The binder covered a largely polar surface of loops, strands and a short helix on the AraC-type arabinose-binding/dimerisation domain-containing protein from Flavobacteriales. It was an antibody Fv, whose heavy- and light-chain residues are prefixed H: and L: and numbered sequentially along each chain; target residues have no prefix. All structures and outcomes were model predictions, untested by experiment.

Target sequence: MKAFRIQNDKNGNSYFEEGTLPEYFDFHSERFIIQTKIEEYQKHQHQAPRYQYVITLKGKLKFTTSDDKHFIIEPGILLIAKDTAGEGHSWEIIDGNEWHRIYIVPNQNAPDGFIPDN

Starting design: VH: QVQLVQSGAEVKKPGSSVKVSCKASGGDFRRSDFSWVRQAPGQGLEWMGGIKVKHGVKNYAQKFQGRVTITADESTSTAYMELSSLRSEDTAVYYCARKFWGGPEYGGGNDNNVIIWGQGTTVTVSS VL: QSALTQPASVSASPGQSITISCTGTSSDIGFYDPYSWYQQHPGKAPKLLIFDFYNLASGVSHRFSGSKSGNTASLTISGLQAEDEADYYCSSSAFFPGAVFGTGTKVTVL

Here is the predicted structure of the unmutated complex.
């Protein structure tokens, strides 16, 4: 499944990689969080609050990392957010005005299963 | 050394305003989130609002919306909180707190939880 | 506005260990953000002890440790000392766009 992963570099800047999560990838999570509320502060640079997966159910968004590069999130594309330090990232809804998403919080030391395309 | 130094104690009449300053030293002031937290006598900590310095983005607790204004001045490395329409229930110690990240000296390994507090500013509202 | 629930007070003798719980009651804020722990001595500003549930702040004694289980975070103080007598607050570590503080726990060293 197509995915993007946001991380911090050694200087604390957020950057992303394009890649995939493999079929049958199995990990443990204690909880998930349903959200439809639009958080206006997140349209400006902010850190991921924690290591999390983001599943978009509705919406199309442009995510911009602190290195000024961007990617598109829409249903069928997974996001792994790990930039818990530094300037962080921002997003903008580019189609409609809604973003329906599920956050999945993996166990702290769980490998993320991400396979970069490079 | 990273420090926050707040303005001195104030005594105010009901209906007036107070503006508390919070001067930061150390680290990059733009790489900071400031919060204002108050503590009434014998009570717990209460978050009032905050600002992301770099973008000037502000958020206020609903209880204080319309009465609180939070600003930051990069040229003086100072954050401000102004509370208007003061009442006796606003008698409290007002703290600024700074969450920041810096260059290699302050967390070249992604430290996003360096949080320091000012000494507090006592505001007394008396009729 | 919801507060995180803490016990009002805990007492123990020097050298003992204590644990302070912090429980969220809502999914809106504070519960899903990483928890922090603060120590506050009378007349002093709060001091950060623990962030992101487990991580010791710089310069803080390893006698302090954090843990979590479900919607409950815990602070453990091992080898209790007289200077540990203080108020302790948990909070969401979101800090911006907002924080929810716990109700506070007074620790008395007998």
């Amino acid at each position: 499944m197509k995915a993007f992963r946001i991380q911090n570099d050694k200087n604390g800047n957020s950057y992303f990689e394009e890649g995939t999560l493999p079929e049958y990838f199995d990990f443990h999570s204690e909880r998930f969080i349903i959200q439809t509320k639009i958080e206006e502060y997140q349209k400006h640079q902010h850190q991921a609050p924690r290591y999390q997966y983001v599943i978009t159910l509705k919406g199309k968004l442009k995510f911009t990392t602190s290195d000024d590069k961007h990617f598109i999130i829409e249903p069928g594309i997974l996001l792994i957010a790990k930039d818990t330090a530094g300037e962080g990232h921002s997003w903008e809804i580019i189609d409609g005005n809604e973003w329906h998403r599920i956050y999945i919080v993996p166990n702290q030391n769980a490998p993320d299963g991400f396979i970069p395309d490079n | 050394q990273v420090q926050l130094v707040q303005s001195g104690a104030e005594v105010k009449k009901p209906g007036s305003s107070v503006k508390v300053s919070c001067k930061a030293s150390g680290g990059d002031f733009r790489r900071s989130d400031f919060s204002w937290v108050r503590q009434a006598p014998g009570q717990g900590l209460e978050w009032m609002g905050g600002i992301k310095v770099k973008h000037g983005v502000k958020n206020y607790a609903q209880k204080f919306q319309g009465r609180v204004t939070i600003t930051a001045d990069e040229s003086t490395s100072t954050a401000y909180m102004e509370l208007s329409s003061l009442r006796s229930e606003d008698t409290a110690v007002y703290y600024c707190a700074r969450k920041f990240w810096g260059g290699p000296e302050y967390g070249g390994g992604n430290d996003n939880n360096v949080i320091i507090w000012g000494q507090g500013t006592t505001v007394t509202v008396s009729s | 506005q919801s507060a995180l629930t803490q016990p009002a007070s805990v007492s123990a003798s020097p050298g003992q260990s204590i644990t302070i719980s912090c429980t969220g009651t809502s999914s809106d804020i504070g519960f899903y953000d990483p928890y922090s722990w603060y120590q506050q001595h009378p007349g002093k500003a709060p001091k950060l002890l623990i962030f992101d549930f487990y991580n010791l702040a710089s310069g803080v004694s390893h006698r302090f440790s954090g843990s979590k289980s479900g919607n409950t975070a815990s602070l453990t103080i091992s080898g209790l000392q007289a200077e540990d007598e203080a108020d302790y607050y948990c909070s969401s570590s979101a800090f911006f766009p907002g924080a929810v503080f716990g109700t506070g726990t007074k620790v008395t060293v007998l």

At the start, the heavy chain surrounded Glu87 and reached Tyr41, His44 and Gln45, while the light chain met Glu30, Arg31, Tyr41, Pro49, Arg50 and Gln108. Each design was made from, and compared with, the best so far, called the parent.

The first design had leucine in place of H:Lys54, a CDR-H2 residue that hydrogen-bonded to Gln45 and both packed against and formed a salt bridge with Glu87. It ranked far lower and was dropped. No reliable binding pose emerged, probably because leucine could supply neither the charge nor the hydrogen bond.

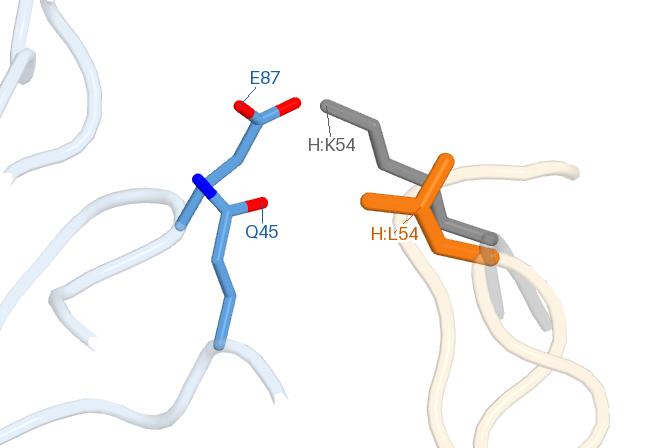
Leucine in place of H:Lys54 near Gln45 and Glu87, with the old side chain gray, the new one orange and target residues blue. Here and below, any dashes link polar atoms that lie close in one sampled model; the text follows the consensus of the predictions, so the two can differ.

Glutamine in place of H:Lys54 probed the same contacts with Gln45 and Glu87. Predicted affinity was lower, and the lysine stayed. The pose was again uncertain. Since glutamine can donate hydrogen bonds but is neutral, the two substitutions together suggested a need for positive charge beside Glu87.

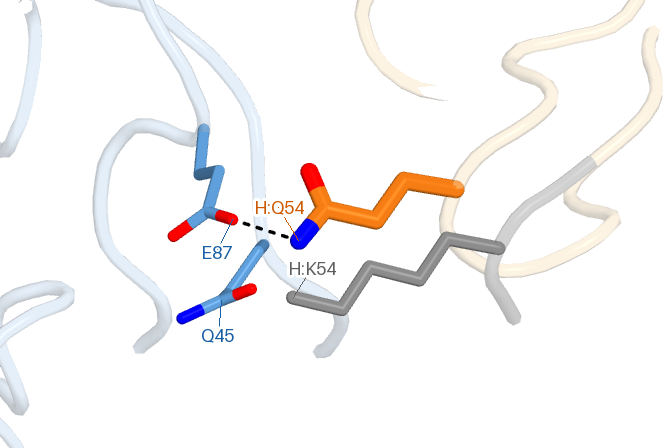
Glutamine in place of H:Lys54, shown with Gln45 and Glu87.

In CDR-H3, arginine was tried in place of H:Lys99, which only grazed Gln47. This design was predicted to bind better and became the parent. The arginine also made little contact with Gln47, but H:Lys52 now packed against Gln45, H:Trp101 hydrogen-bonded to Glu87, and H:Asn113 to the Thr84 backbone. The benefit may therefore have been indirect, through a better seating of the heavy-chain loops.

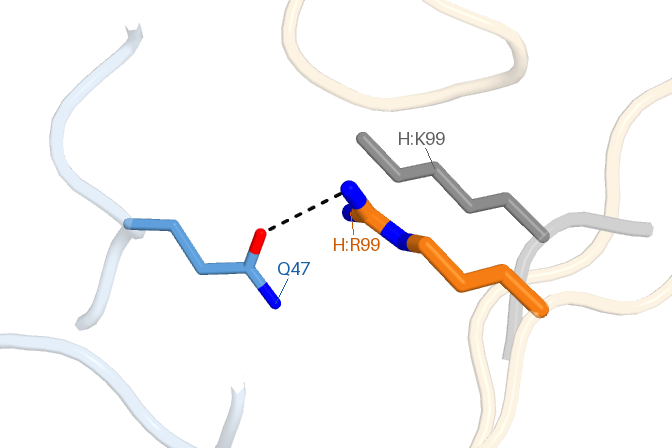
Arginine in place of H:Lys99, shown with Gln47.

The next design combined tryptophan in place of L:Phe53, which had no stable target contact, with glutamine in place of L:Pro97, which lay against Tyr41. The pair was predicted to impair binding severely and was discarded. The complex could not be modelled with confidence. Losing the proline's rigidity and ring packing was a plausible cause, but the bulkier tryptophan could also have been responsible.

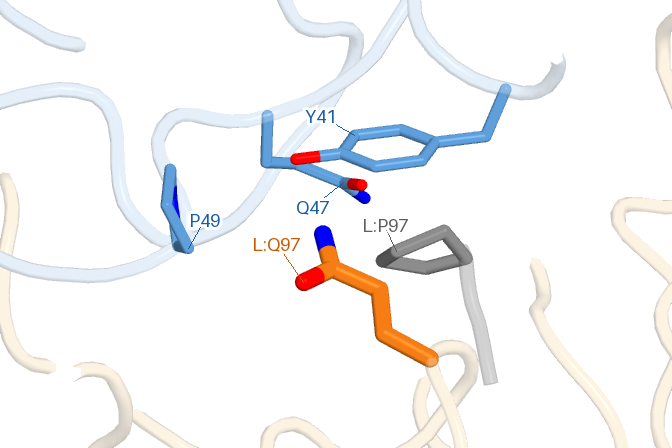
Glutamine in place of L:Pro97, shown with Tyr41, Gln47 and Pro49.

Tyrosine was then put in place of H:Arg31, a CDR-H1 residue that formed a salt bridge with Glu87 and a hydrogen bond to the Asn11 backbone. Predicted affinity was much lower, so the arginine was kept. No dependable pose was found. As at H:Lys54, removing a positive partner of Glu87 appeared costly.

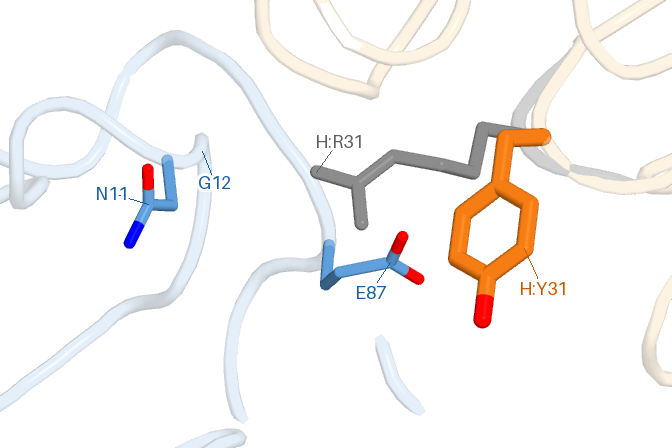
Tyrosine in place of H:Arg31, with the variant laid onto the parent's pose near Asn11, Gly12 and Glu87.

Another design carried glutamine in place of H:Lys52, the CDR-H2 residue resting against Gln45. It ranked far below the parent and was set aside. Its placement on the target was unresolved, leaving open whether the lysine's charge or its hydrocarbon stem had mattered.

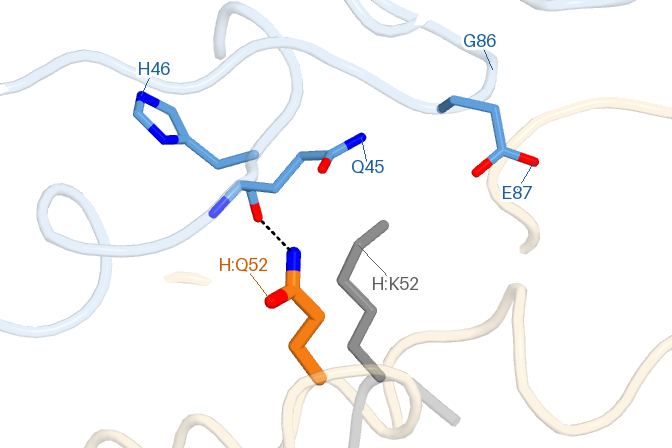
Glutamine in place of H:Lys52, shown with Gln45, His46, Gly86 and Glu87.

Leucine in place of H:Lys52 altered the same contact with Gln45. Predicted binding was about unchanged, and the parent was retained. The pose shifted, with leucine only brushing Gln45, His46 and Gln47. H:Asp33 gained a hydrogen bond to Gln47, H:Arg99 packed on Ala85 and H:Trp101 on Gly12, while H:Arg31 lost its bond to Asn11 and H:Asn113 its hold on Thr84 and Ala85. Charge thus seemed dispensable here, and the hydrocarbon character shared by lysine and leucine may have suited the site better than an amide.

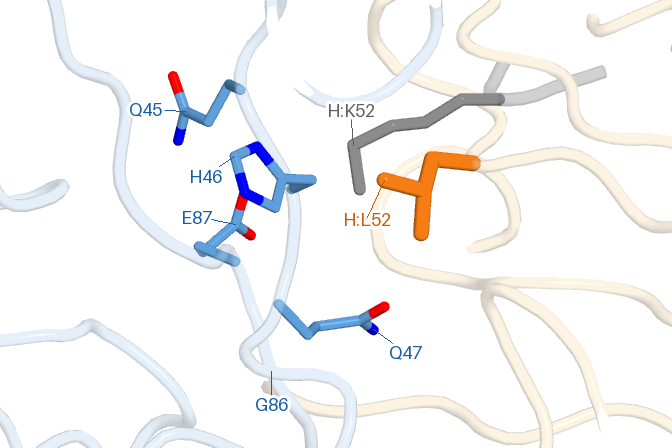
Leucine in place of H:Lys52, shown with Gln45, His46, Gln47, Gly86 and Glu87.

Glycine was next introduced in place of H:Asn110, which lay in CDR-H3 in marginal contact with Asp9, Lys10 and Ala85. The change was predicted to improve binding and was carried forward. The glycine made backbone-to-backbone hydrogen bonds with Lys10 and Gly86. Flexibility and the absence of a side chain probably let the main chain approach these target loops.

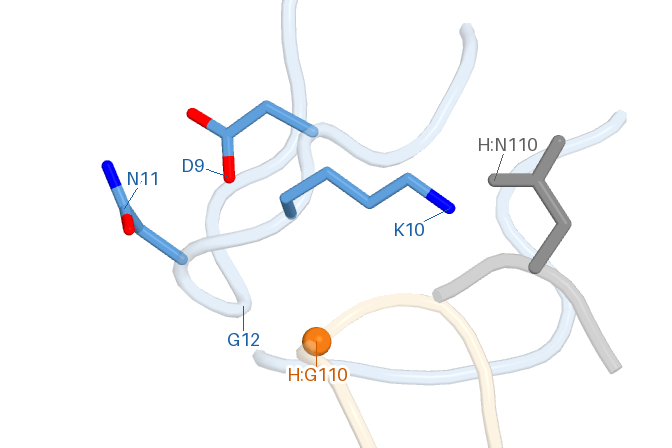
Glycine in place of H:Asn110, with the old binder laid onto the new pose near Asp9, Lys10, Asn11 and Gly12.

In the same loop, aspartate in place of H:Gly109 was paired with glutamine in place of H:Asn112; the old residues had skimmed Lys10 and Ala85, respectively. The design ranked higher, and both changes entered the parent. The new residues were just as peripheral, and no salt bridge to Lys10 appeared. Instead, H:Asp111 packed against Asn8 and L:Asp52 hydrogen-bonded to Gln108. A small rearrangement may have helped, but neither change could be credited alone.

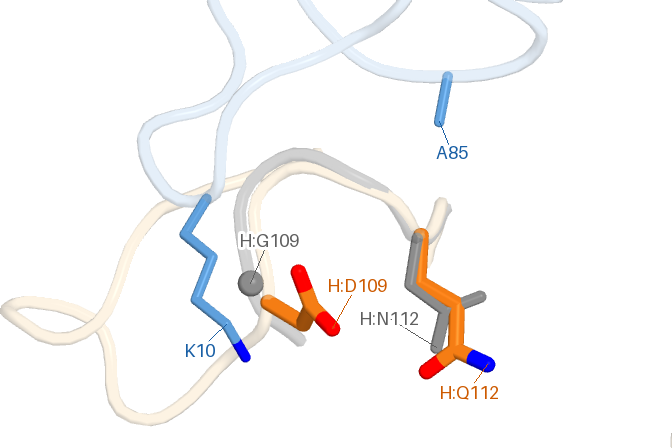
Aspartate in place of H:Gly109 and glutamine in place of H:Asn112, shown with Lys10 and Ala85.

In CDR-L1, valine was tested in place of L:Phe31, whose backbone hydrogen-bonded to Arg50. It ranked level with the parent and was not adopted. Valine made no lasting target contact, and the bond from L:Asp52 to Gln108 disappeared, while L:Asp33 gained packing against Arg50. The aromatic ring seemed to contribute little.

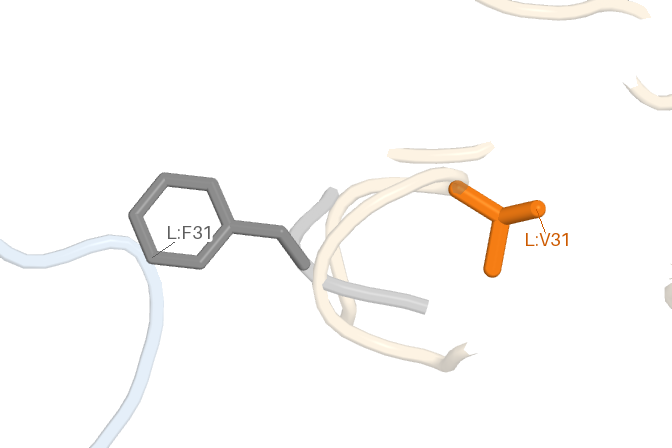
Valine in place of L:Phe31, with the old binder laid onto the new pose and no target residue near enough to draw.

Tyrosine in place of H:Arg99, which by then hydrogen-bonded to Gln47, was combined with glycine in place of H:Asp109, at the fringe of Lys10. This design was predicted to bind far worse and was rejected. Tyrosine kept the hydrogen bond and packed against Gln47, and glycine stayed peripheral. However, H:Lys54 lost its bond to Gln45, H:Val57 its packing on Tyr41, and H:Asp111 its packing on Asn8. Because earlier parents had tolerated the glycine, a rigid, neutral ring at H:99 was the likelier culprit, although it was not tested alone.

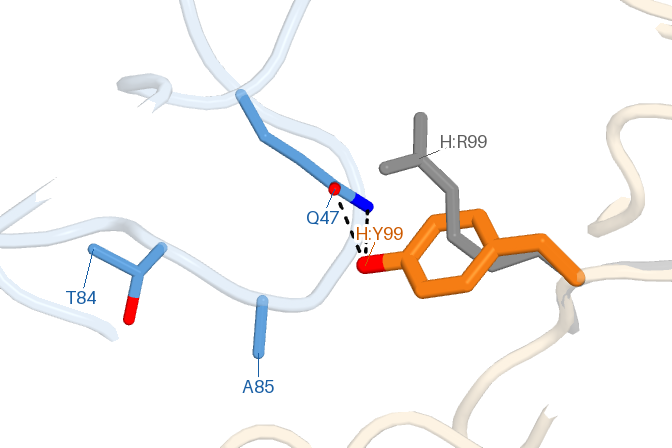
Tyrosine in place of H:Arg99, shown with Gln47, Thr84 and Ala85.

A further design had proline in place of H:Asn113 and tyrosine in place of L:Gly30. The asparagine had hydrogen-bonded to Gln47 and the Thr84 backbone and packed on Ala85; the glycine's backbone had bonded to Arg31. Predicted affinity fell sharply, and the parent stood. Proline only grazed Ala85, and tyrosine only grazed Tyr41. The contacts of H:Lys54 with Gln45, H:Val57 with Tyr41 and H:Asp111 with Asn8 were again lost. Proline cannot donate hydrogen bonds and tyrosine may have crowded a close backbone approach, so either could have unseated the binder.

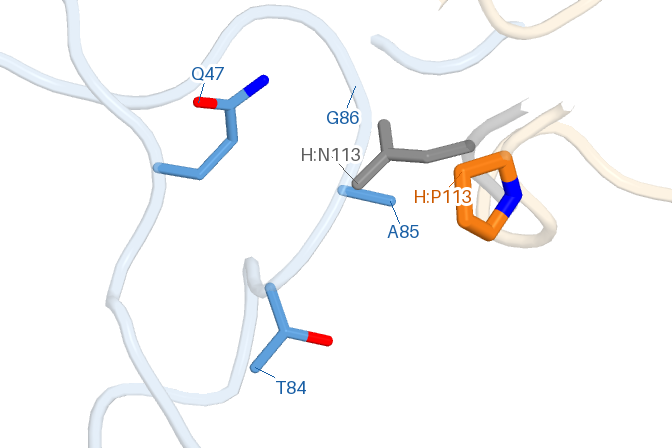
Proline in place of H:Asn113, shown with Gln47, Thr84, Ala85 and Gly86.

Leucine in place of L:Phe31, whose backbone bonded to Arg50, was then tried with asparagine in place of L:Tyr54, which packed against Gln108 from CDR-L2. The ranking hardly moved, and neither change was kept. Leucine had no persistent contact and asparagine scarcely reached Gln108, suggesting that neither aromatic side chain was essential.

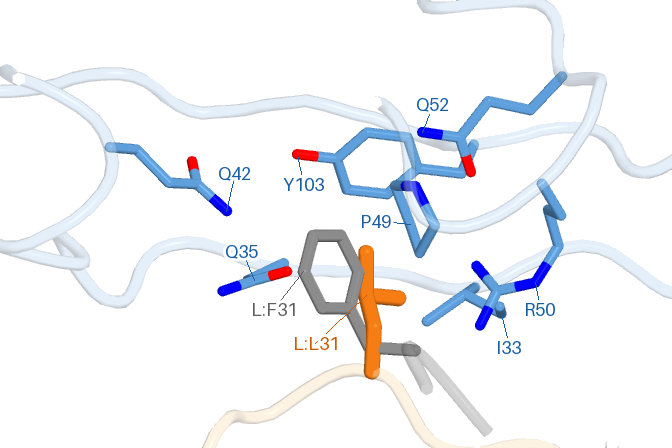
Leucine in place of L:Phe31, shown with Ile33, Gln35, Gln42, Pro49, Arg50, Gln52 and Tyr103.

In CDR-L3, tryptophan was put in place of L:Phe96, which packed against Tyr41. Predicted affinity was essentially the same, and the phenylalanine remained. Tryptophan touched Tyr41 only lightly, and L:Asp52 lost its bond to Gln108. The larger ring apparently found no additional surface to cover.

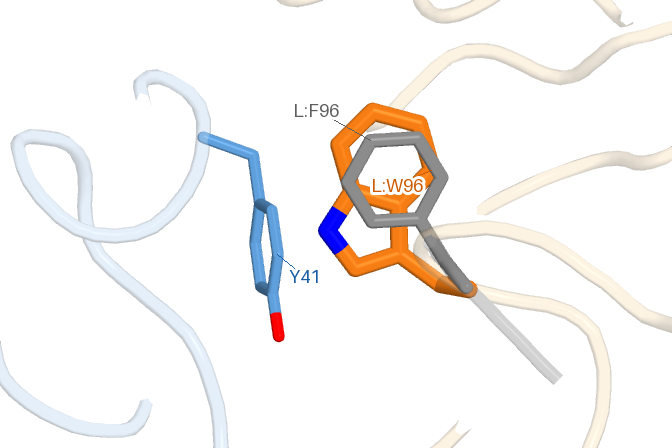
Tryptophan in place of L:Phe96, shown with Tyr41.

The best design overall carried arginine in place of H:Lys99, aspartate in place of H:Gly109, glycine in place of H:Asn110 and glutamine in place of H:Asn112, all in CDR-H3. It ranked far higher than the starting design, and its predicted interface was of moderate confidence.

Final design: VH: QVQLVQSGAEVKKPGSSVKVSCKASGGDFRRSDFSWVRQAPGQGLEWMGGIKVKHGVKNYAQKFQGRVTITADESTSTAYMELSSLRSEDTAVYYCARRFWGGPEYGGDGDQNVIIWGQGTTVTVSS VL: QSALTQPASVSASPGQSITISCTGTSSDIGFYDPYSWYQQHPGKAPKLLIFDFYNLASGVSHRFSGSKSGNTASLTISGLQAEDEADYYCSSSAFFPGAVFGTGTKVTVL

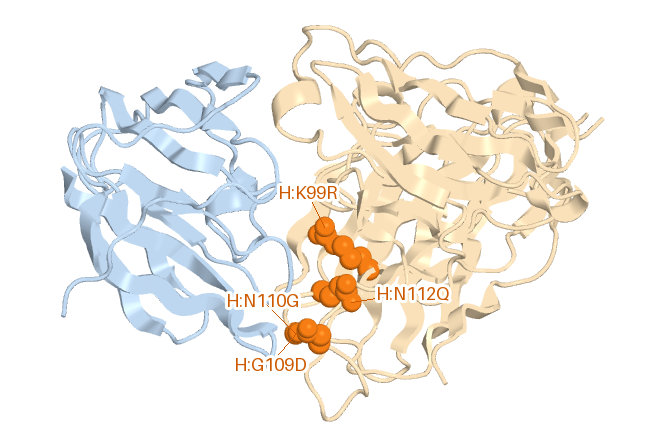
The final complex, with the target pale blue, the binder pale orange and side chains that differ from the start as orange spheres.

Taken together, the predictions favored positive side chains at H:31 and H:54 around Glu87, with H:Trp101 packed alongside, and lysine or leucine at H:52 near Gln45. In CDR-H3 they favored arginine at H:99 by Gln47 and glycine at H:110 for backbone pairing with Lys10. H:Asp109 and H:Gln112 were supported only as a pair. The best model also relied on H:Asn113 for hydrogen bonds to Gln47 and Thr84, on H:Val57, L:Phe96 and L:Pro97 for nonpolar packing against Tyr41, and on salt bridges from L:Asp33 to Arg31 and Arg50 and from L:Lys68 to Glu30, though none of these was shown individually to be required. L:31, L:54 and L:96 tolerated the changes tried without predicted gain. The predictions argued against neutralizing either charged partner of Glu87 and against glutamine at H:52. Less certainly, because the changes came in pairs, they disfavored tyrosine at H:99 or L:30, proline at H:113, tryptophan at L:53 and glutamine at L:97.